User: What chemical problem does this site pose?

Advisor: The target, a cupin type-1 domain-containing protein from Malvoideae, presents greasy strands bordered by helices and polar loops. A binder must cover that uneven hydrophobic surface while accommodating the polar groups at its edge. Every structure and binding effect discussed here is a computed prediction, not a measurement.

User: The target sequence is: MSSHEEGSKGGGLWPFGSESKSESAFNLFRKRQPSHCNRYGQLFEVEEDEFKGLKDFDLRVSYVNITKGCMSAPFYNSRAIKIAIVVKGEGYFEMVSPPVSPKSSQEDSAGRKSGSRYQKISSRLRSDTVFVVPAGHPFVTVASRNNNLEILCFEVNIENNVRYLLAGEGNYVQQFEKEAKELAFKSKEEEVDRIFGNQDEEFFFPGPRQQRGRYYE

The starting 69-residue minibinder is: RRDFSDEVLEAFFRLLRRYGNDVIARMIAAADALFDREIREQVRRIFRELQREAEGVDDPDEYFEEYLN

Folding the sequences together gives this model.
């Protein structure tokens, strides 16, 4: 009655040196529990203490499967740099980057306009697309309605990293006290909490609606 | 062959300058250990291509960070 999982700690069965694809490769993420999972996506993660090769490098490896037509929560990493490789599927990402050159902001009369504080970077995603998310850069990824979007991510400088979620369960806006929220949004706390609390899913959400509404329900 | 964006190349350059080529080897080794052959080959191919593109830039500071003034 002891489970066979107790013997499945066979890290030595890794596919290094194997030539046959069927005997050489083993995808560990298919056999482990996701860090986050709902009907809109899955996130699998491996950190240094789960895998010997990661310990000396402060590295996390993750695999994201975003259900077609769905999106990941907007967040930023406090310390880690993310390198992402699209394994399969299509979609897009958007990232908010700090303002570049102060020279542009120095004209100021124009530099105060809505876009001068941040720079938005976006790109279409498909198999083999690579994108990078530096620390402190909020981003979102959105799967197309036609296919799941599967992304392999490497995160470097992961020790003491924190994800700051803008939306969904655990978002940082709802962590502030009443007065700060009311002043920041010029609204009653109940309304602020309603807006930011309305999305109660964690990490993966239904995605933006495409305008094809004459036949889908 | 692959057309990486300037943002990707700049970030990759900064990663390489900060951590050296050892970080690339770390990521490849992690992929080799965690994924099947097809994903491992994809990762190796992409990082080789990124390194080759990065080496083709004569003056990375001028190419990515240059500003008027």
């Amino acid at each position: 009655m002891s489970s066979h999982e107790e013997g499945s700690k066979g890290g030595g069965l890794w596919p290094f040196g194997s030539e046959s694809k069927s005997e050489s490769a083993f995808n560990l993420f298919r056999k482990r529990q996701p860090s986050h999972c709902n009907r809109y996506g899955q996130l699998f993660e491996v950190e240094e203490d789960e895998f010997k090769g990661l310990k000396d490098f402060d590295l996390r490896v993750s695999y994201v499967n975003i259900t077609k037509g769905c999106m990941s929560a907007p967040f930023y990493n406090s310390r880690a740099i993310k390198i992402a490789i699209v394994v399969k599927g299509e979609g897009y990402f958007e990232m908010v980057s700090p303002p570049v050159s102060p020279k542009s902001s120095q004209e100021d009369s124009a530099g105060r306009k809505s876009g001068s504080r941040y720079q938005k970077i976006s790109s279409r995603l498909r198999s083999d697309t690579v994108f990078v998310v530096p620390a402190g850069h909020p981003f979102v990824t959105v799967a197309s309605r036609n296919n799941n979007l599967e992304i392999l991510c490497f995160e470097v400088n992961i020790e003491n990293n924190v994800r700051y979620l803008l939306a969904g369960e655990g978002n940082y806006v709802q962590q502030f006290e009443k007065e700060a929220k009311e002043l920041a949004f010029k609204s009653k706390e109940e309304e602020v909490d309603r807006i930011f609390g309305n999305q109660d899913e964690e990490f993966f959400f239904p995605g933006p609606r495409q305008q094809r509404g004459r036949y889908y329900e | 062959r692959r057309d990486f964006s300037d943002e990707v190349l700049e970030a990759f350059f900064r990663l390489l300058r900060r951590y050296g080529n050892d970080v690339i080897a770390r990521m490849i080794a992690a992929a080799d250990a965690l994924f099947d052959r097809e994903i491992r080959e994809q990762v190796r191919r992409i990082f080789r291509e990124l390194q080759r593109e990065a080496e083709g830039v004569d003056d990375p500071d001028e190419y990515f960070e240059e500003y008027l003034n």

Each mutant is compared with the incumbent, the best design so far. What do the binder swaps Glu7Leu and Arg26Ala do?

Advisor: Together they are predicted to boost binding, so this mutant becomes the incumbent. In helix 1, Glu7 only grazes target Ile121, whereas Leu7 rests on target Val132 and Pro134. In helix 2, Ala26 keeps arginine's contact with target Phe57. Shedding charge beside greasy residues plausibly helps, though the credit can't be divided.

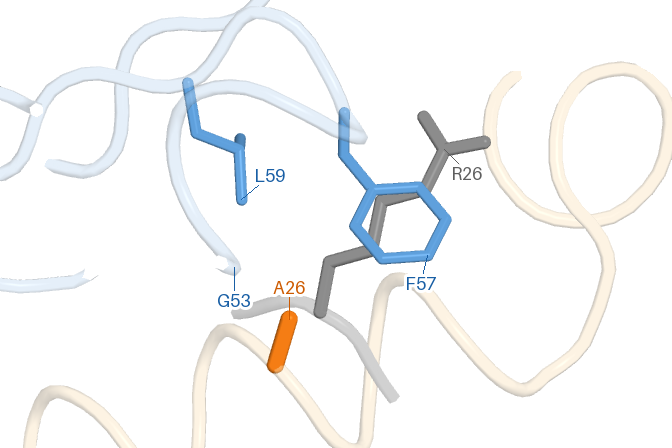
Arg26Ala near target Gly53, Phe57 and Leu59, with the old side chain gray, the new one orange and target residues blue. These views use one predicted model apiece and draw its polar contacts as dashes; the description keeps to bonds found in a majority of the models.

User: What about Val23Ile, Ile39Glu and Phe47Arg?

Advisor: These are predicted to diminish binding sharply, and no reliable pose emerges. In the incumbent, Val23 meets target Phe57, while helix 3 places Ile39 on target Tyr63 and Val87, and Phe47 on target Phe154. Burying charges at those hydrophobic contacts is a likely cost.

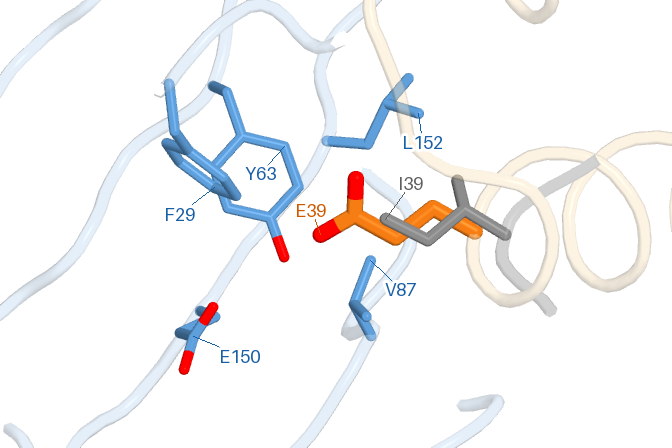
Ile39Glu laid onto the earlier pose, near target Tyr63, Val87 and Leu152.

User: And Ala11Trp, Asp36Ser and Gln42Leu?

Advisor: Predicted binding is essentially unchanged, so the incumbent stays. Trp11 extends alanine's contact with target Val132 to Ile81 and Pro134, and loop residue Ser36 meets target Ser24. In helix 3, Leu42 trades glutamine's hydrogen bonds to the target's Val86 backbone and Asp128 for packing on Ile85, Val87 and Asp128. Gains and losses may cancel.

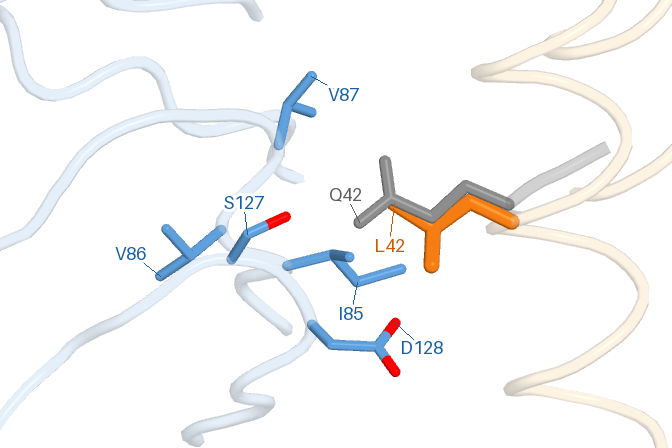
Gln42Leu beside target Ile85, Val86, Val87 and Asp128.

User: How do Ala11Tyr, Tyr19His and Asp36Pro fare?

Advisor: This combination is predicted to boost binding and becomes the incumbent. Tyr11 spans target Ile81, Val132 and Pro134, and His19 retains tyrosine's contact with target Phe57. Where Asp36 merely brushed target Asn27, Pro36 lies against target Phe26 and may stiffen the loop. The pose shifts, bringing binder Phe35 onto target Phe29, while binder Leu7 leaves target Val132 and binder Leu34 loses a backbone hydrogen bond. Better hydrophobic coverage may explain the gain, but no swap is isolated.

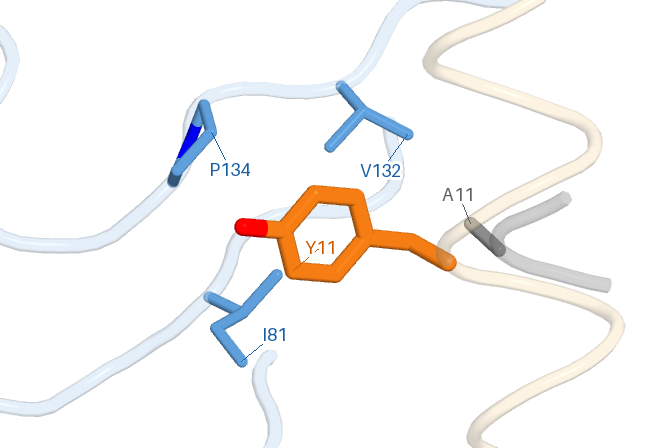
Ala11Tyr beside target Ile81, Val132 and Pro134.

User: What happens with Arg18Glu, Val23Phe and Met27Leu?

Advisor: They are predicted to diminish binding and are not kept. Position 18 has no stable contact either way. Phe23 keeps target Phe57 but exchanges Leu59 for Val156, while Leu27, also in helix 2, touches target Leu59 and Phe154 as methionine does. A bulkier ring or a branched chain may fit less well, though the contacts don't settle it.

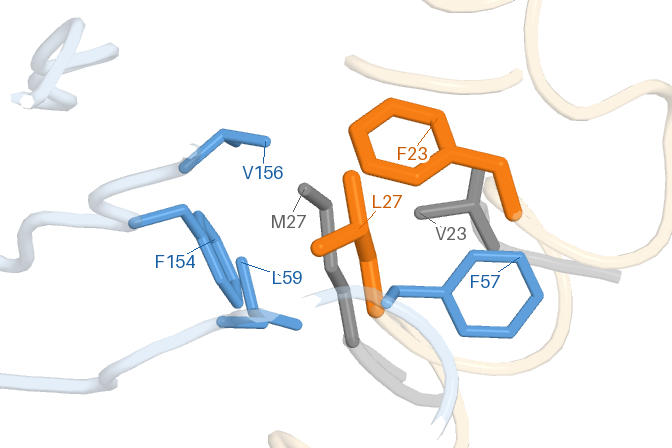
Met27Leu and Val23Phe among target Phe57, Leu59, Phe154 and Val156.

User: Suppose Ala26Arg is paired with Gln42Arg?

Advisor: The pair is predicted to diminish binding greatly, leaving the incumbent in place. Arg26 loses alanine's contact with target Gly53. Arg42 replaces glutamine's hydrogen bonds with bonds to the target's Val87 backbone and Ser127, plus a salt bridge to Asp128. The pose moves, taking binder His19 and Val23 off target Phe57, and binder Tyr11 off target Ile81. The long side chains may disturb the seating.

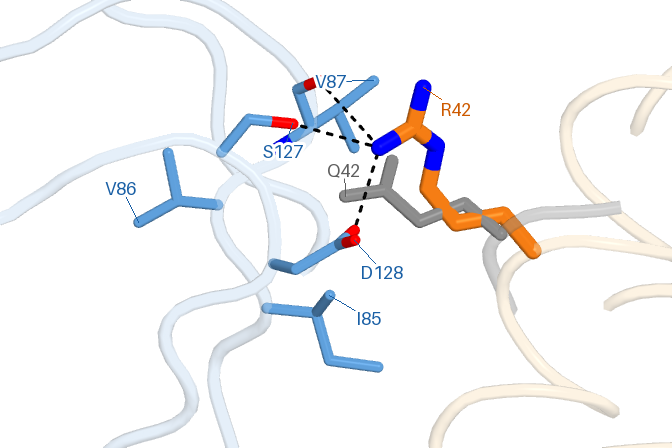
Gln42Arg near target Val86, Val87, Ser127 and Asp128.

User: What of Val23Phe, Gln42Arg and Ile46Val?

Advisor: This mutant is also predicted to diminish binding and is dropped. Phe23 adds target Val156 to valine's contacts, Arg42 pairs with target Asp128, and the shorter Val46 in helix 3 still reaches target Ile85 and Val130. The contacts alone don't explain the decline.

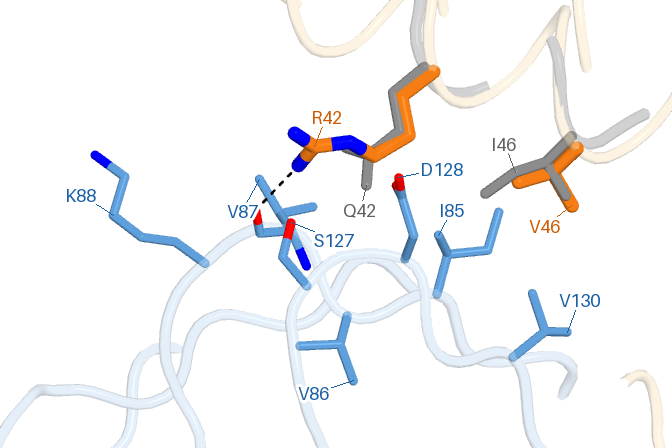
Gln42Arg and Ile46Val near target Ile85, Val87, Asp128 and Val130.

User: And Arg14Glu with Gln42Arg?

Advisor: The swaps are predicted to diminish binding, so neither carries forward. Position 14 makes no lasting contact before or after, which points suspicion at Arg42. It again bonds to target Val87, Ser127 and Asp128 but gives up the Val86 backbone. Elsewhere, binder His19 loses target Phe57, and binder Val23 loses target Leu59.

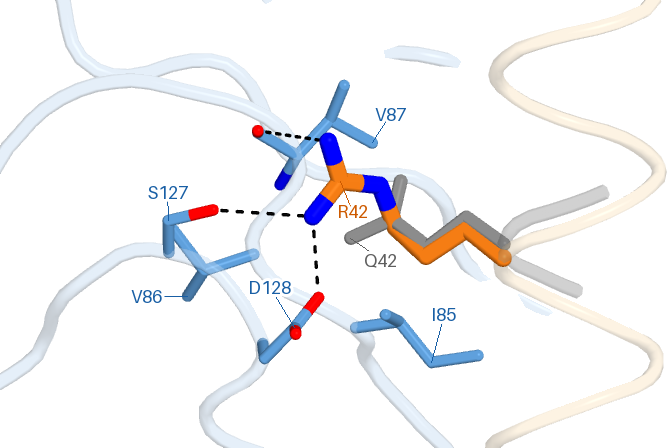
Gln42Arg with target Val86, Val87, Ser127 and Asp128.

User: What do Tyr11Arg, Phe35Ala and Arg40Gln do?

Advisor: They are predicted to diminish binding severely, and the incumbent holds. Phe35 nestles among target Phe29, Val61, Tyr63 and Leu152, whereas Ala35 only skims target Leu28. Arg11 gains a hydrogen bond to the target's Val132 backbone but loses Ile81, position 40 loses a faint touch on target Ser22, and the pose shifts. Emptying the space filled by Phe35 is the likeliest cause.

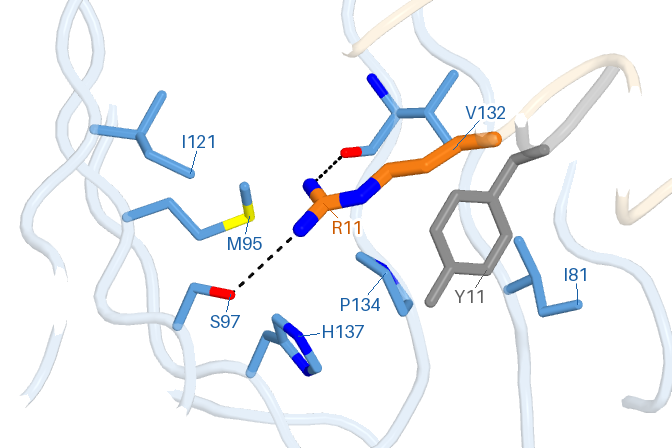
Tyr11Arg near target Ile81, Val132 and Pro134.

User: How about Phe4Leu, Leu15Asn and Met27His?

Advisor: Here the swaps are predicted to diminish binding steeply, with no dependable pose, and are discarded. In the incumbent, Phe4 covers target Val130, Leu15 meets target Val156, and Met27 lies on target Leu59 and Phe154. Shrinking the first and making the others polar probably erodes the hydrophobic interface.

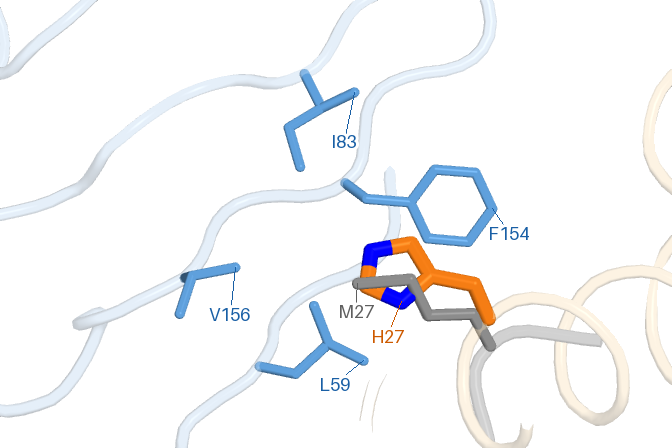
Met27His near target Leu59, Ile83, Phe154 and Val156.

User: What if Met27Leu accompanies Gln42Arg?

Advisor: That pairing is predicted to diminish binding substantially and is set aside. Leu27 keeps methionine's partners, and Arg42 forms its salt bridge to target Asp128. However, binder Phe35 loses target Tyr63, and binder Ile39 loses target Val87, suggesting looser packing where the loop meets helix 3.

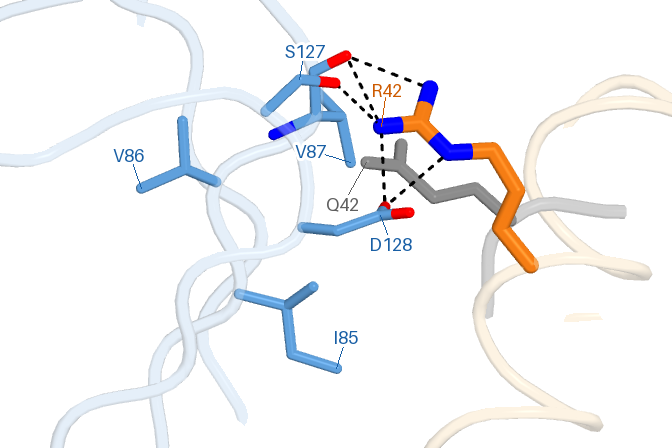
Gln42Arg alongside target Ile85, Val87 and Asp128.

User: And Ala26Arg with Ile46Val?

Advisor: These two are predicted to diminish binding, so the incumbent remains. Arg26 still touches target Gly53 and Phe57, but binder Val23 slips off target Leu59. Val46 keeps target Ile85 while losing Val130. Too much bulk at 26, or too little at 46, could be responsible.

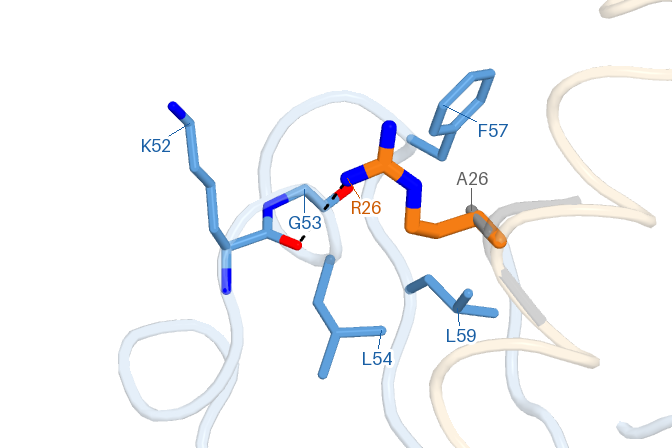
Arg26 replacing Ala26 in Ala26Arg, near target Gly53, Phe57 and Leu59.

User: What comes of Asp22Ser, Glu38Gln and Arg40Lys?

Advisor: Predicted binding holds about level, and nothing is adopted. Ser22 touches target Phe57 just as aspartate does. Neither Gln38 nor Lys40 engages the target consistently, and their predecessors hardly do either, which may explain the tolerance.

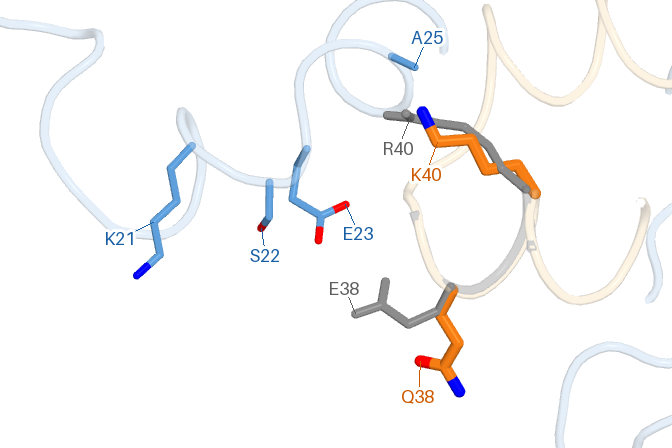
Arg40Lys and Glu38Gln, shown with target Lys21, Ser22 and Glu23.

User: What about Tyr11Glu, Arg14Lys and Arg40Leu?

Advisor: The prediction shows no appreciable change in binding, so the incumbent stands. Glu11 retains target Ile81 and Val132 but loses Pro134, and binder Phe35 loses target Phe29. Lys14 and Leu40 make no persistent contact. A ring at 11 therefore seems dispensable, which cautions against crediting Tyr11 alone for the earlier gain.

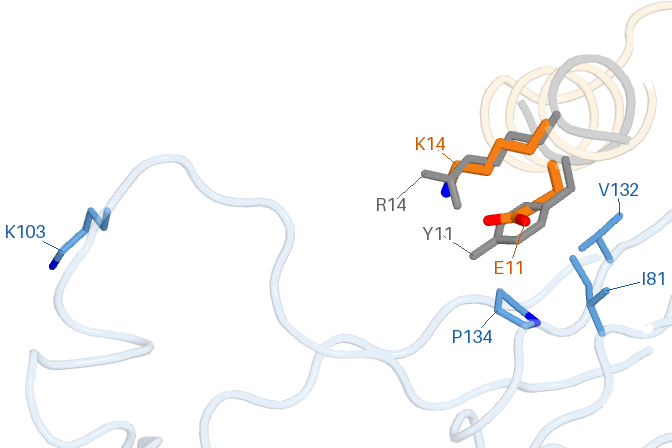
Tyr11Glu and Arg14Lys, shown with target Ile81, Lys103, Val132 and Pro134.

User: How does Gln42Arg do with Glu55Asp?

Advisor: The mutant is predicted to diminish binding and is not retained. Position 55 stays clear of the target, while Arg42 again trades the target's Val86 backbone for Val87, Ser127 and an Asp128 salt bridge. Arginine never appears alone, but every mutant carrying it falls behind. Since the leucine mutant holds level, arginine's length or charge may matter more than glutamine's lost bonds.

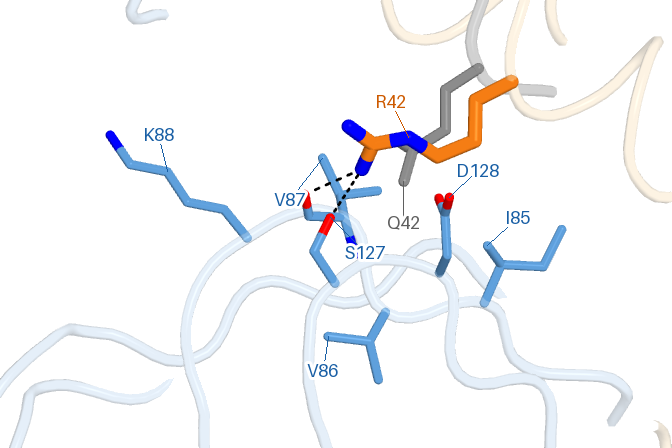
Gln42Arg near target Val87, Lys88, Ser127 and Asp128.

User: And Asp22Glu, Ala26Ser and Ile39Leu?

Advisor: Collectively they are predicted to diminish binding, and none is kept. Glu22 stays on target Phe57, and Ser26 on target Gly53 and Phe57. Leu39 keeps target Val87 and adds Leu152, but binder Phe35 loses target Tyr63. Leucine may crowd Phe35, or serine's hydroxyl may suit its nonpolar surroundings poorly.

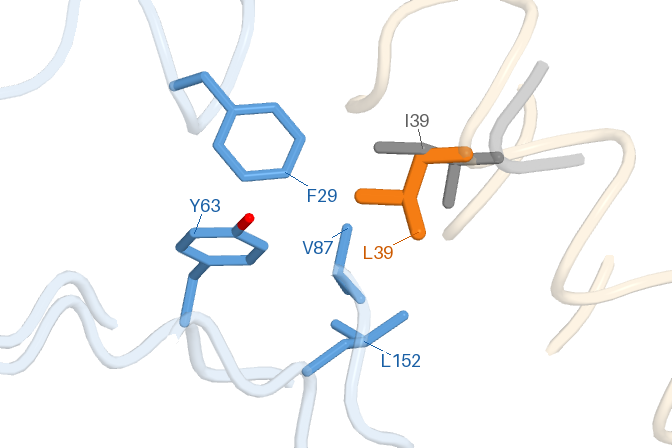
Ile39Leu among target Phe29, Tyr63, Val87 and Leu152.

User: Which design is best overall?

Advisor: The incumbent carrying Glu7Leu, Ala11Tyr, Tyr19His, Arg26Ala and Asp36Pro. It is predicted to boost binding greatly over the start, and its interface is modelled with confidence.

Its sequence is: RRDFSDLVLEYFFRLLRRHGNDVIAAMIAAADALFPREIREQVRRIFRELQREAEGVDDPDEYFEEYLN

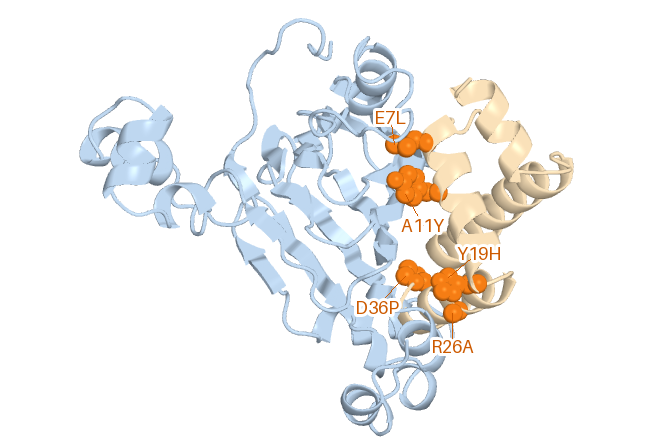
The final complex, with the target pale blue, the binder pale orange and side chains that differ from the start as orange spheres.

User: What does this target want from a binder?

Advisor: The predictions favor broad, closely fitted hydrophobic coverage, though grouped swaps leave individual contributions uncertain. Near the binder's N-terminus, they favor Phe4, Leu7 and Val8 over the target's Val130 to Pro134 stretch, and Leu15 on target Val156. Tyrosine suits binder position 11 but seems replaceable.

Helix 2 does best with compact Val23 and Ala26 against target Phe57, and flexible Met27 on target Leu59 and Phe154. The following loop supplies greasy Leu34, aromatic Phe35 among target Phe29, Val61, Tyr63 and Leu152, and Pro36 on target Phe26. Helix 3 contributes nonpolar Ile39, Val43, Ile46 and Phe47. At the polar edge, binder Gln42 hydrogen-bonds to target Asp128, which also pairs with binder Arg2 and Arg45.

The predictions argue against arginine at binder positions 26 and 42, extra bulk at 23, leucine at 27, shrinking 35 or 46, and polar or charged residues at 15, 27, 39 and 47. An added salt bridge is no guarantee of better predicted binding here.